A phenylalanine on a helix marks one side of the site on this target, a bacterial DUF2442 domain-containing protein. The binder is a nanobody, numbered sequentially along its chain.

Target sequence: MREYYDEKIKDIVFVASEIICAKSVEPLENYRLLITFSNCEKKVYDALALLEKPNFAPLKNKAFFNTARVECGTVVWNDELDLCPEDLWEKSKTI

Starting nanobody: QVQLVESGGGLVQAGGSLRLSCAASGFTGSPIVMAWYRQAPGKEREWVAAINYRFDEPKYADSVKGRFTISRDNAKNTVYLQMNSLKPEDTAVYYCYVYTDEEYWGQGTQVTVSA

Here is the predicted structure of the unmutated complex.
Amino acid sequence: MREYYDEKIKDIVFVASEIICAKSVEPLENYRLLITFSNCEKKVYDALALLEKPNFAPLKNKAFFNTARVECGTVVWNDELDLCPEDLWEKSKTI
Amino acid sequence: QVQLVESGGGLVQAGGSLRLSCAASGFTGSPIVMAWYRQAPGKEREWVAAINYRFDEPKYADSVKGRFTISRDNAKNTVYLQMNSLKPEDTAVYYCYVYTDEEYWGQGTQVTVSA
Repeated sequence: MREYYDEKIKDIVFVASEIICAKSVEPLENYRLLITFSNCEKKVYDALALLEKPNFAPLKNKAFFNTARVECGTVVWNDELDLCPEDLWEKSKTI
Repeated sequence: QVQLVESGGGLVQAGGSLRLSCAASGFTGSPIVMAWYRQAPGKEREWVAAINYRFDEPKYADSVKGRFTISRDNAKNTVYLQMNSLKPEDTAVYYCYVYTDEEYWGQGTQVTVSA
């Protein structure tokens, strides 16, 4: 949900913005993910830098990386490896 | 000690079928992923199919979707690759791959598809 100030009415307007979340994911070459979001937009998330972090290093395994799926609005590999939903939208690039 | 034993490779004519098996033993924990890779002469080893143990959901490379099926037998710690509608370009050494906390590779089994 977003809030903004509307100068014409000089009040705060609540926009019932939908929470934008991941709906599907397709692994691409070079540790990238093609993500379709709830607003029907498609973006590419580059996971390469993430793989340098110790807890994400197992995803350097292409077989593991390629088993990505969407659960609860984000990308998940197992109970301990998932992506932050806000990062998916903000750090992914529109195609 | 961890062992991966592949079987089922061989020579087959185009349009034929083969079923590969990989028996895995010696793990101290549960697998995270079991997969098949392949390497054709002069090419890089490439991923073919995988099963994520949490989701129990198979995934496939685009080049084999609709033709290959990966499956597993939980009781036997065995993963299979059913290969149908084989093409000469499927000719390769096929490797069983298991990821736990470390990577394990089988020795490979040759699949040759003649025209």

At the start, the nanobody's CDR1, CDR3 and framework meet the target's helical Ala63 and Phe64 and nearby Asn61, while CDR2 reaches the strands carrying Arg69, Glu71 and Val76 to Asn78. All structures and effects on binding described here are computed, not measured. Each variant is built from and compared with the incumbent, the best design so far.

## Variant 1

What does A50W, in CDR2, do?

Result: It underperforms the starting design in silico by a wide margin. The nanobody's Ala50 only grazes the target's Ala63 and Thr67, and with tryptophan no reliable complex is predicted. The indole ring may be too bulky for this space.

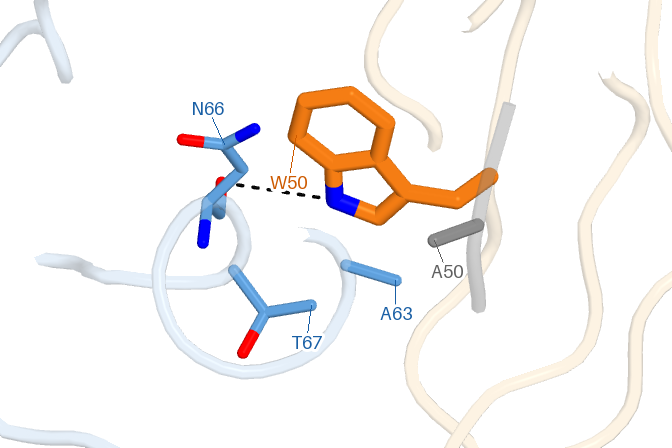
A50W beside target Ala63, Asn66 and Thr67, with the old side chain gray, the new one orange and target residues blue. Throughout, dashed lines are the polar contacts of just the one model drawn; a bond that most other predictions lack is treated as absent in the text.

## Variant 2

How does V33I/R54G, spanning CDR1 and CDR2, fare?

Result: The pair is predicted to diminish binding. Val33 rests on the target's Ala63 and Phe64, while Arg54 forms salt bridges with the target's Glu71 and Asp79. Glycine cannot make those bridges and isoleucine adds bulk, but the variant's placement is too uncertain to show which matters.

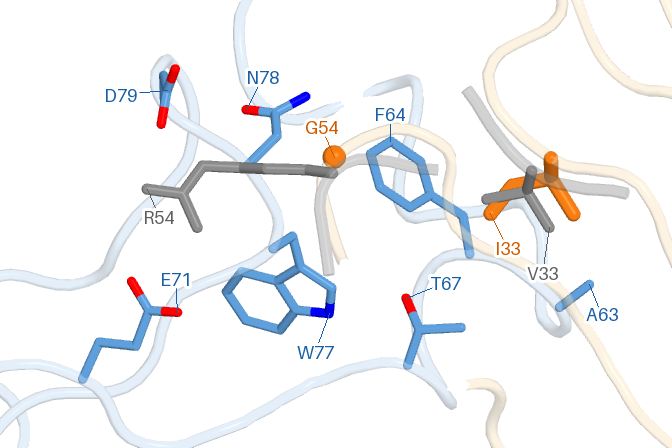
V33I/R54G near target Ala63, Phe64, Glu71 and Asp79.

## Variant 3

What follows from N52D/F55Y, both in CDR2?

Result: This variant underperforms in silico. Asn52 hydrogen-bonds to the target's Thr67 and Trp77 backbone, and Phe55 lies against the target's Arg69, Val76 and Trp77. No dependable pose emerges. Aspartate lacks asparagine's hydrogen-bond donor, a possible cause, though the added hydroxyl at 55 is not tested separately.

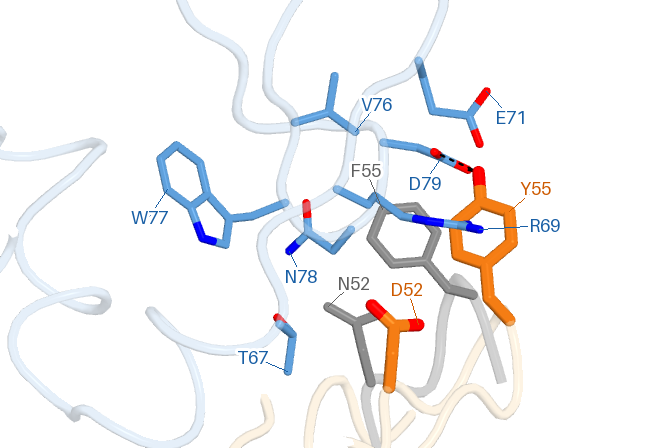
N52D/F55Y near target Thr67, Arg69, Val76 and Trp77.

## Variant 4

What happens with R54K/Y99I, in CDR2 and CDR3?

Result: Predicted binding diminishes sharply. Lysine keeps the charge with which Arg54 engages the target's Glu71 and Asp79, but offers fewer hydrogen bonds. Isoleucine replaces a ring lying on the target's Pro58, Asn61 and Phe64. Without a trustworthy model of the complex, the loss cannot be traced to either.

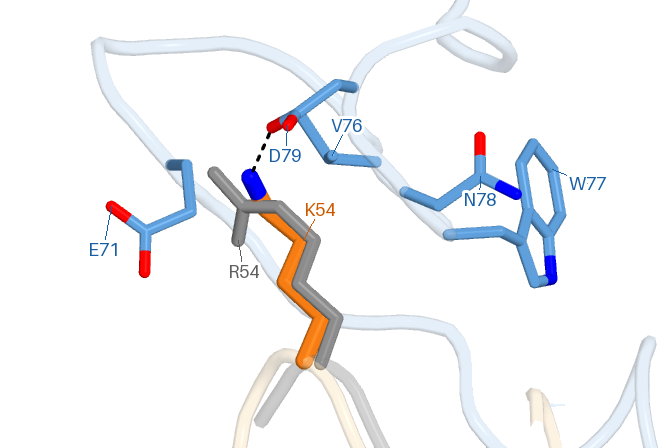
R54K beside target Glu71, Asn78 and Asp79.

## Variant 5

What is the effect of Y97N, in CDR3?

Result: Y97N is predicted to boost binding, and the variant becomes the incumbent. Tyr97 hydrogen-bonds to the target's Asn61 and presses against both it and Ala63. Asn97 keeps only the hydrogen bond, and the nanobody's Tyr99 loses touch with the target's Phe64. A compact amide may fit better here, although the contacts alone do not explain the gain.

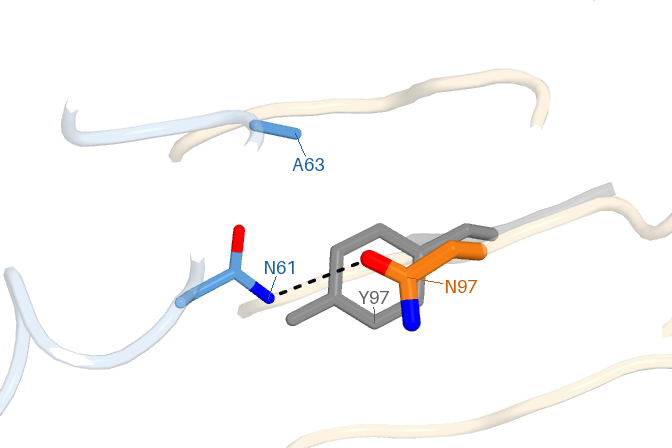
Y97N beside target Asn61 and Ala63.

## Variant 6

How does F55Q/K59H, in CDR2, compare?

Result: It heavily underperforms the incumbent in silico. Gln55 still meets the target's Arg69 but not Val76 or Trp77. His59 stays on the target's Thr67 without lysine's hydrogen bond to the Ala68 backbone. Elsewhere, Arg54 leaves the target's Asn78, and Asn97 loses its bond to Asn61. Either replacement could be loosening the fit.

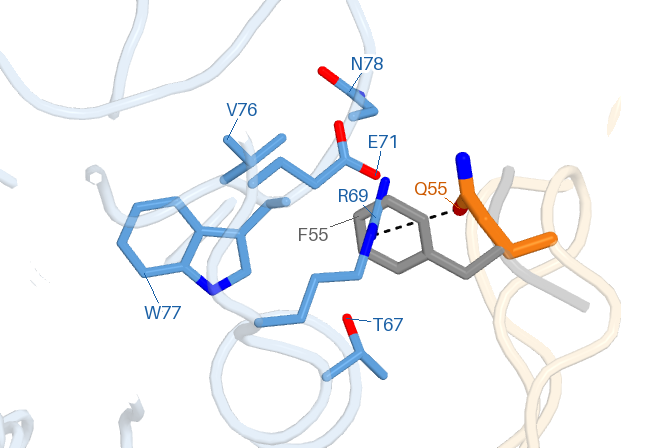
F55Q near target Arg69, Val76 and Trp77.

## Variant 7

What does the CDR2 pair R54N/F55K do?

Result: It is predicted to diminish binding greatly. Asn54 makes no lasting contact, giving up arginine's salt bridges. Lys55 pairs with the target's Glu71, but sits near the like-charged Arg69 and abandons Val76 and Trp77. The nanobody's Asn52 and Asn97 each lose a hydrogen bond, while Tyr99 returns to the target's Phe64. One new salt bridge seems poor compensation.

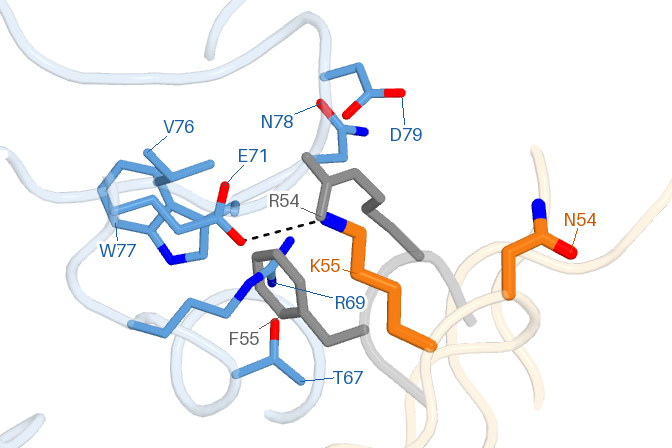
R54N/F55K near target Arg69, Glu71, Asn78 and Asp79.

## Variant 8

How does F55L fare on its own?

Result: In silico, leucine underperforms phenylalanine by a long way. It retains the target's Arg69 and Trp77 but misses Val76, and the variant falls short even with the nanobody's Tyr99 back on the target's Phe64. This single replacement suggests that hydrophobicity is not enough, and that a broad, flat ring covers these strands better.

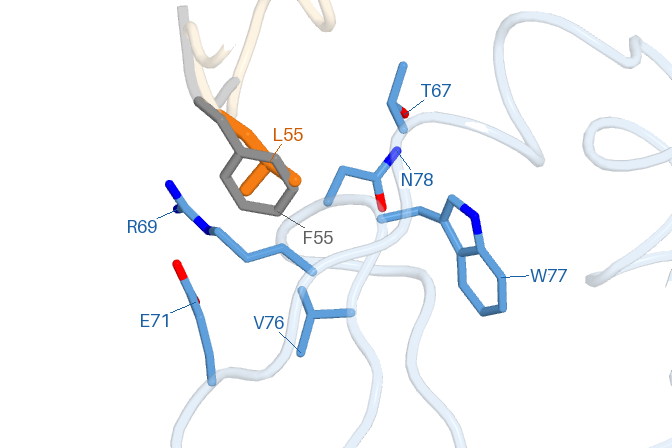
F55L beside target Arg69, Val76 and Trp77.

## Variant 9

What comes of F55Y/Y99Q, in CDR2 and CDR3?

Result: The pair outperforms the incumbent in silico and takes its place, keeping Y97N. Tyr55 stays on the target's Arg69 and Val76, trades Trp77 for Asn78 and hydrogen-bonds to Glu71. Gln99 keeps tyrosine's contact with the target's Pro58 and adds a hydrogen bond to Asn61. The nanobody's Tyr37 also bonds to Asn61 and its Glu103 settles against that residue, though Lys59 releases the target's Ala68 backbone. The richer polar network plausibly helps, but the replacements cannot be credited separately.

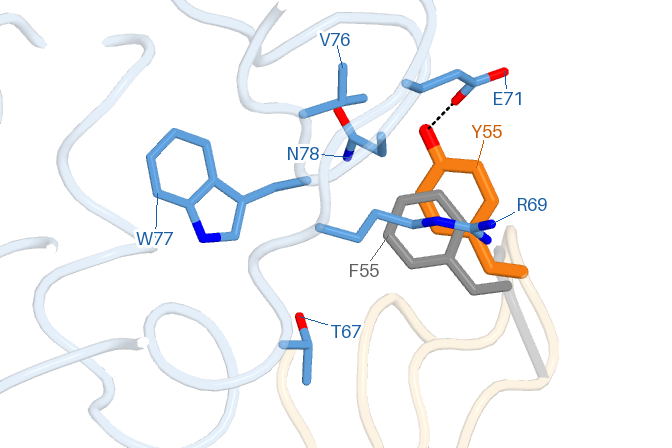
F55Y near target Arg69, Glu71, Val76 and Asn78.

## Variant 10

What happens with A35V/N97D, in CDR1 and CDR3?

Result: A steep drop in binding is predicted. Ala35 just brushes the target's Ala63, and Asn97 hydrogen-bonds to the target's Asn61. The variant finds no convincing pose, so any cause is conjecture: valine may crowd the helix, or aspartate may put an unpaired charge in the interface.

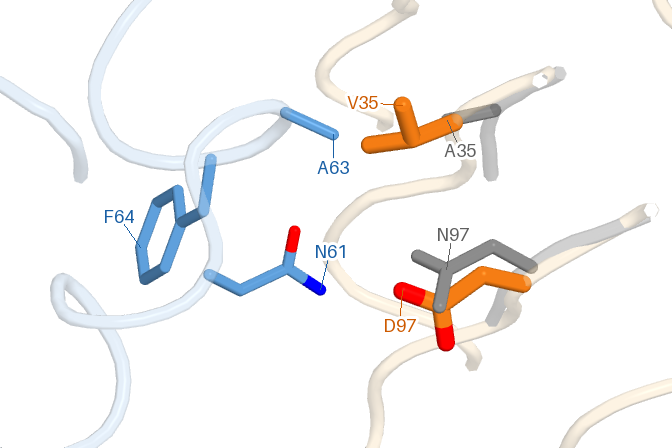
A35V/N97D, laid onto the earlier design's pose, near target Asn61, Ala63 and Phe64.

## Variant 11

How does R54Y/Y55F, in CDR2, compare?

Result: Together these replacements are predicted to boost binding, giving a new incumbent that retains Asn97 and Gln99. Tyr54 lies on the target's Asn78 and Asp79 as arginine does, without the remaining salt bridge to Asp79. The restored Phe55 gives up the hydrogen bond to the target's Glu71 and contact with Asn78, but covers Arg69, Glu71, Val76 and Trp77. Close packing by two rings appears able to outweigh the lost polar bonds.

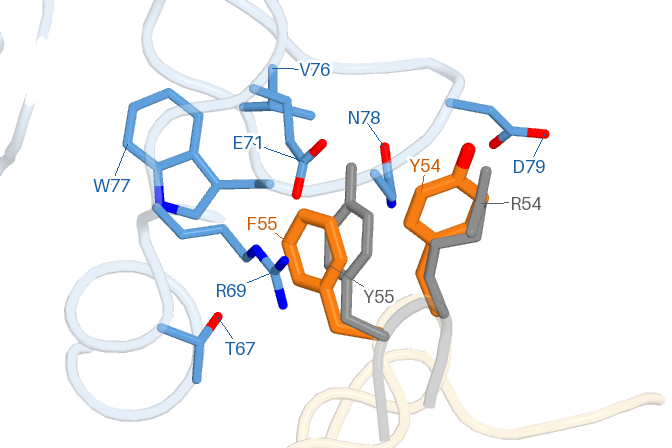
R54Y/Y55F near target Arg69, Glu71, Val76, Trp77, Asn78 and Asp79.

## Variant 12

What is the effect of F55T/E57F, in CDR2?

Result: The variant underperforms in silico. Thr55 touches only the target's Arg69, and Phe57 leans on that arginine in place of glutamate's salt bridge. Lys59 regains its backbone bond, but the nanobody's Asp62 nears the target's like-charged Glu26. Tyr37 and Glu103 lose their links to the target's Asn61, and Gln99 leaves Pro58. A ring at 57 apparently cannot make up for these losses.

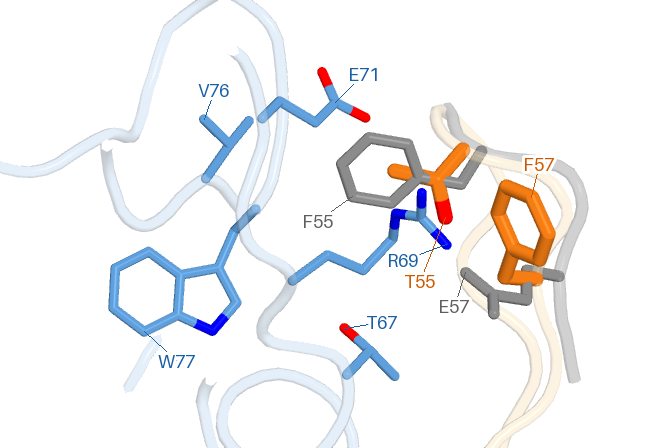
F55T/E57F near target Arg69, Glu71, Val76 and Trp77.

## Variant 13

What does Y54N/F55K do in CDR2?

Result: Modelled binding is much diminished. Asn54 forms no stable contact where tyrosine meets the target's Asn78 and Asp79. Lys55 again bridges to the target's Glu71 while sitting close to positive Arg69. The nanobody's Asn52 loses both its hydrogen bonds, suggesting that the two rings also help seat the rest of the loop.

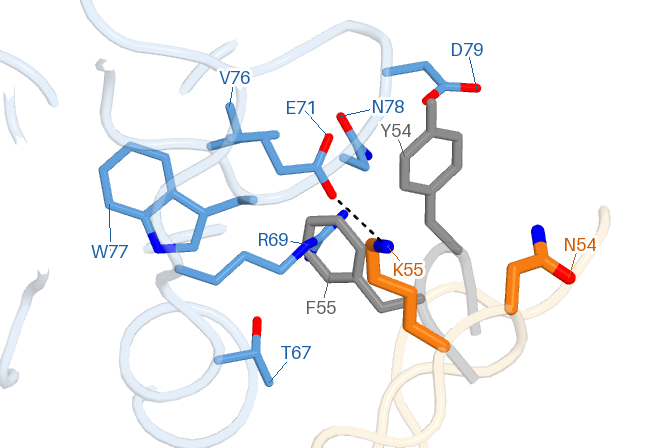
Y54N/F55K near target Arg69, Glu71, Asn78 and Asp79.

## Variant 14

How does I32L, in CDR1, fare?

Result: It roughly matches the incumbent in silico and is not carried forward. Leu32 keeps isoleucine's contact with the target's Phe64 and adds Pro58, while the neighbouring Val33 slips off the target's Ala63. The gain and loss may cancel.

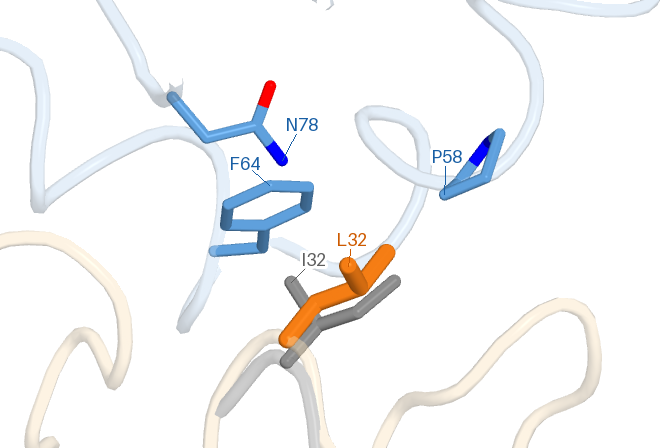
I32L beside target Pro58 and Phe64.

## Variant 15

What follows from F55Y/Q99Y, in CDR2 and CDR3?

Result: The pair is predicted to diminish binding substantially. Tyr55 keeps all of phenylalanine's contacts and adds a hydrogen bond to the target's Glu71. Tyr99 rests on the target's Pro58 and Asn61 but lacks glutamine's hydrogen bond. Tyr37 and Glu103 also lose their links to Asn61, and the nanobody's Asp62 approaches the target's Glu26. These changes make position 99 the likelier cause, without isolating it.

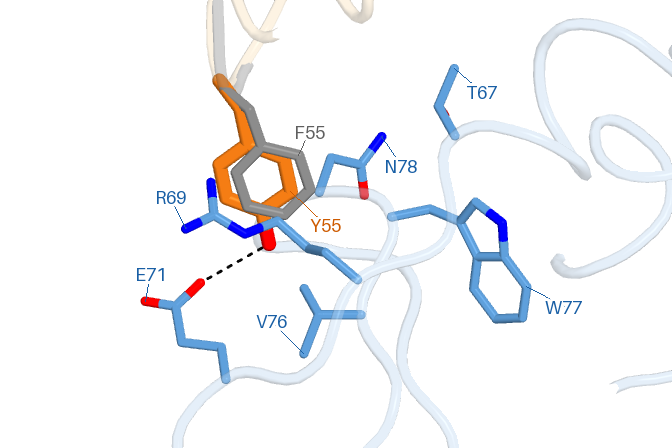
F55Y near target Arg69, Glu71, Val76 and Trp77.

## Variant 16

What happens with Y54L/Q99D, in CDR2 and CDR3?

Result: This variant strongly underperforms in silico. Leu54 reaches the target's Asn78 but not Asp79, and Phe55 loses the target's Glu71. Asp99 still hydrogen-bonds to the target's Asn61, but no longer nestles against it or Pro58, and Tyr37 and Glu103 again let go of Asn61. Lys59 recovers its backbone bond, while the nanobody's Asp62 nears the target's Glu26. Both new side chains may be too short.

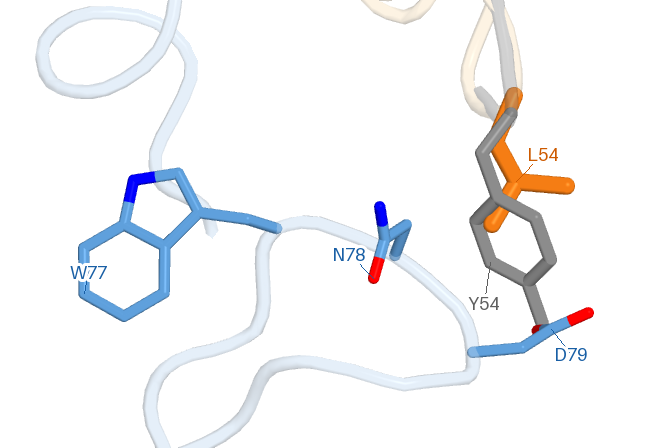
Y54L near target Trp77, Asn78 and Asp79.

## What the target wants

The best design overall is variant 11, which carries R54Y/Y97N/Y99Q. It far outperforms the start in silico, and its interface is predicted with confidence.

Final sequence: QVQLVESGGGLVQAGGSLRLSCAASGFTGSPIVMAWYRQAPGKEREWVAAINYYFDEPKYADSVKGRFTISRDNAKNTVYLQMNSLKPEDTAVYYCNVQTDEEYWGQGTQVTVSA

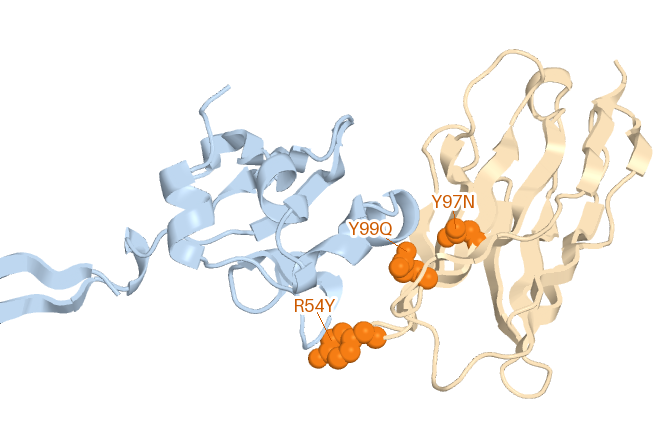
The whole final complex, with the target pale blue, the nanobody pale orange and side chains that differ from the start as orange spheres.

Over the target's strands, the predictions favor an aromatic ring at nanobody position 55, phenylalanine in the best design, and a large side chain such as Tyr54 spanning the target's Asn78 and Asp79. These are flanked by the nanobody's Asn52, hydrogen-bonded to the target's Thr67 and Trp77 backbone, and Glu57, paired with the target's Arg69.

Around the target's Asn61, they favor neutral amides at nanobody positions 97 and 99, with Tyr37 and Glu103 adding hydrogen bonds. The target's Ala63 and Phe64 take hydrophobic contacts from isoleucine or leucine at 32, Val33 and framework Trp47.

The predictions argue against tryptophan at 50 and non-aromatic side chains at 55. More tentatively, since these occur only in paired replacements, they disfavor short side chains at 54, added bulk at 33 or 35, and aspartate at 52, 97 or 99.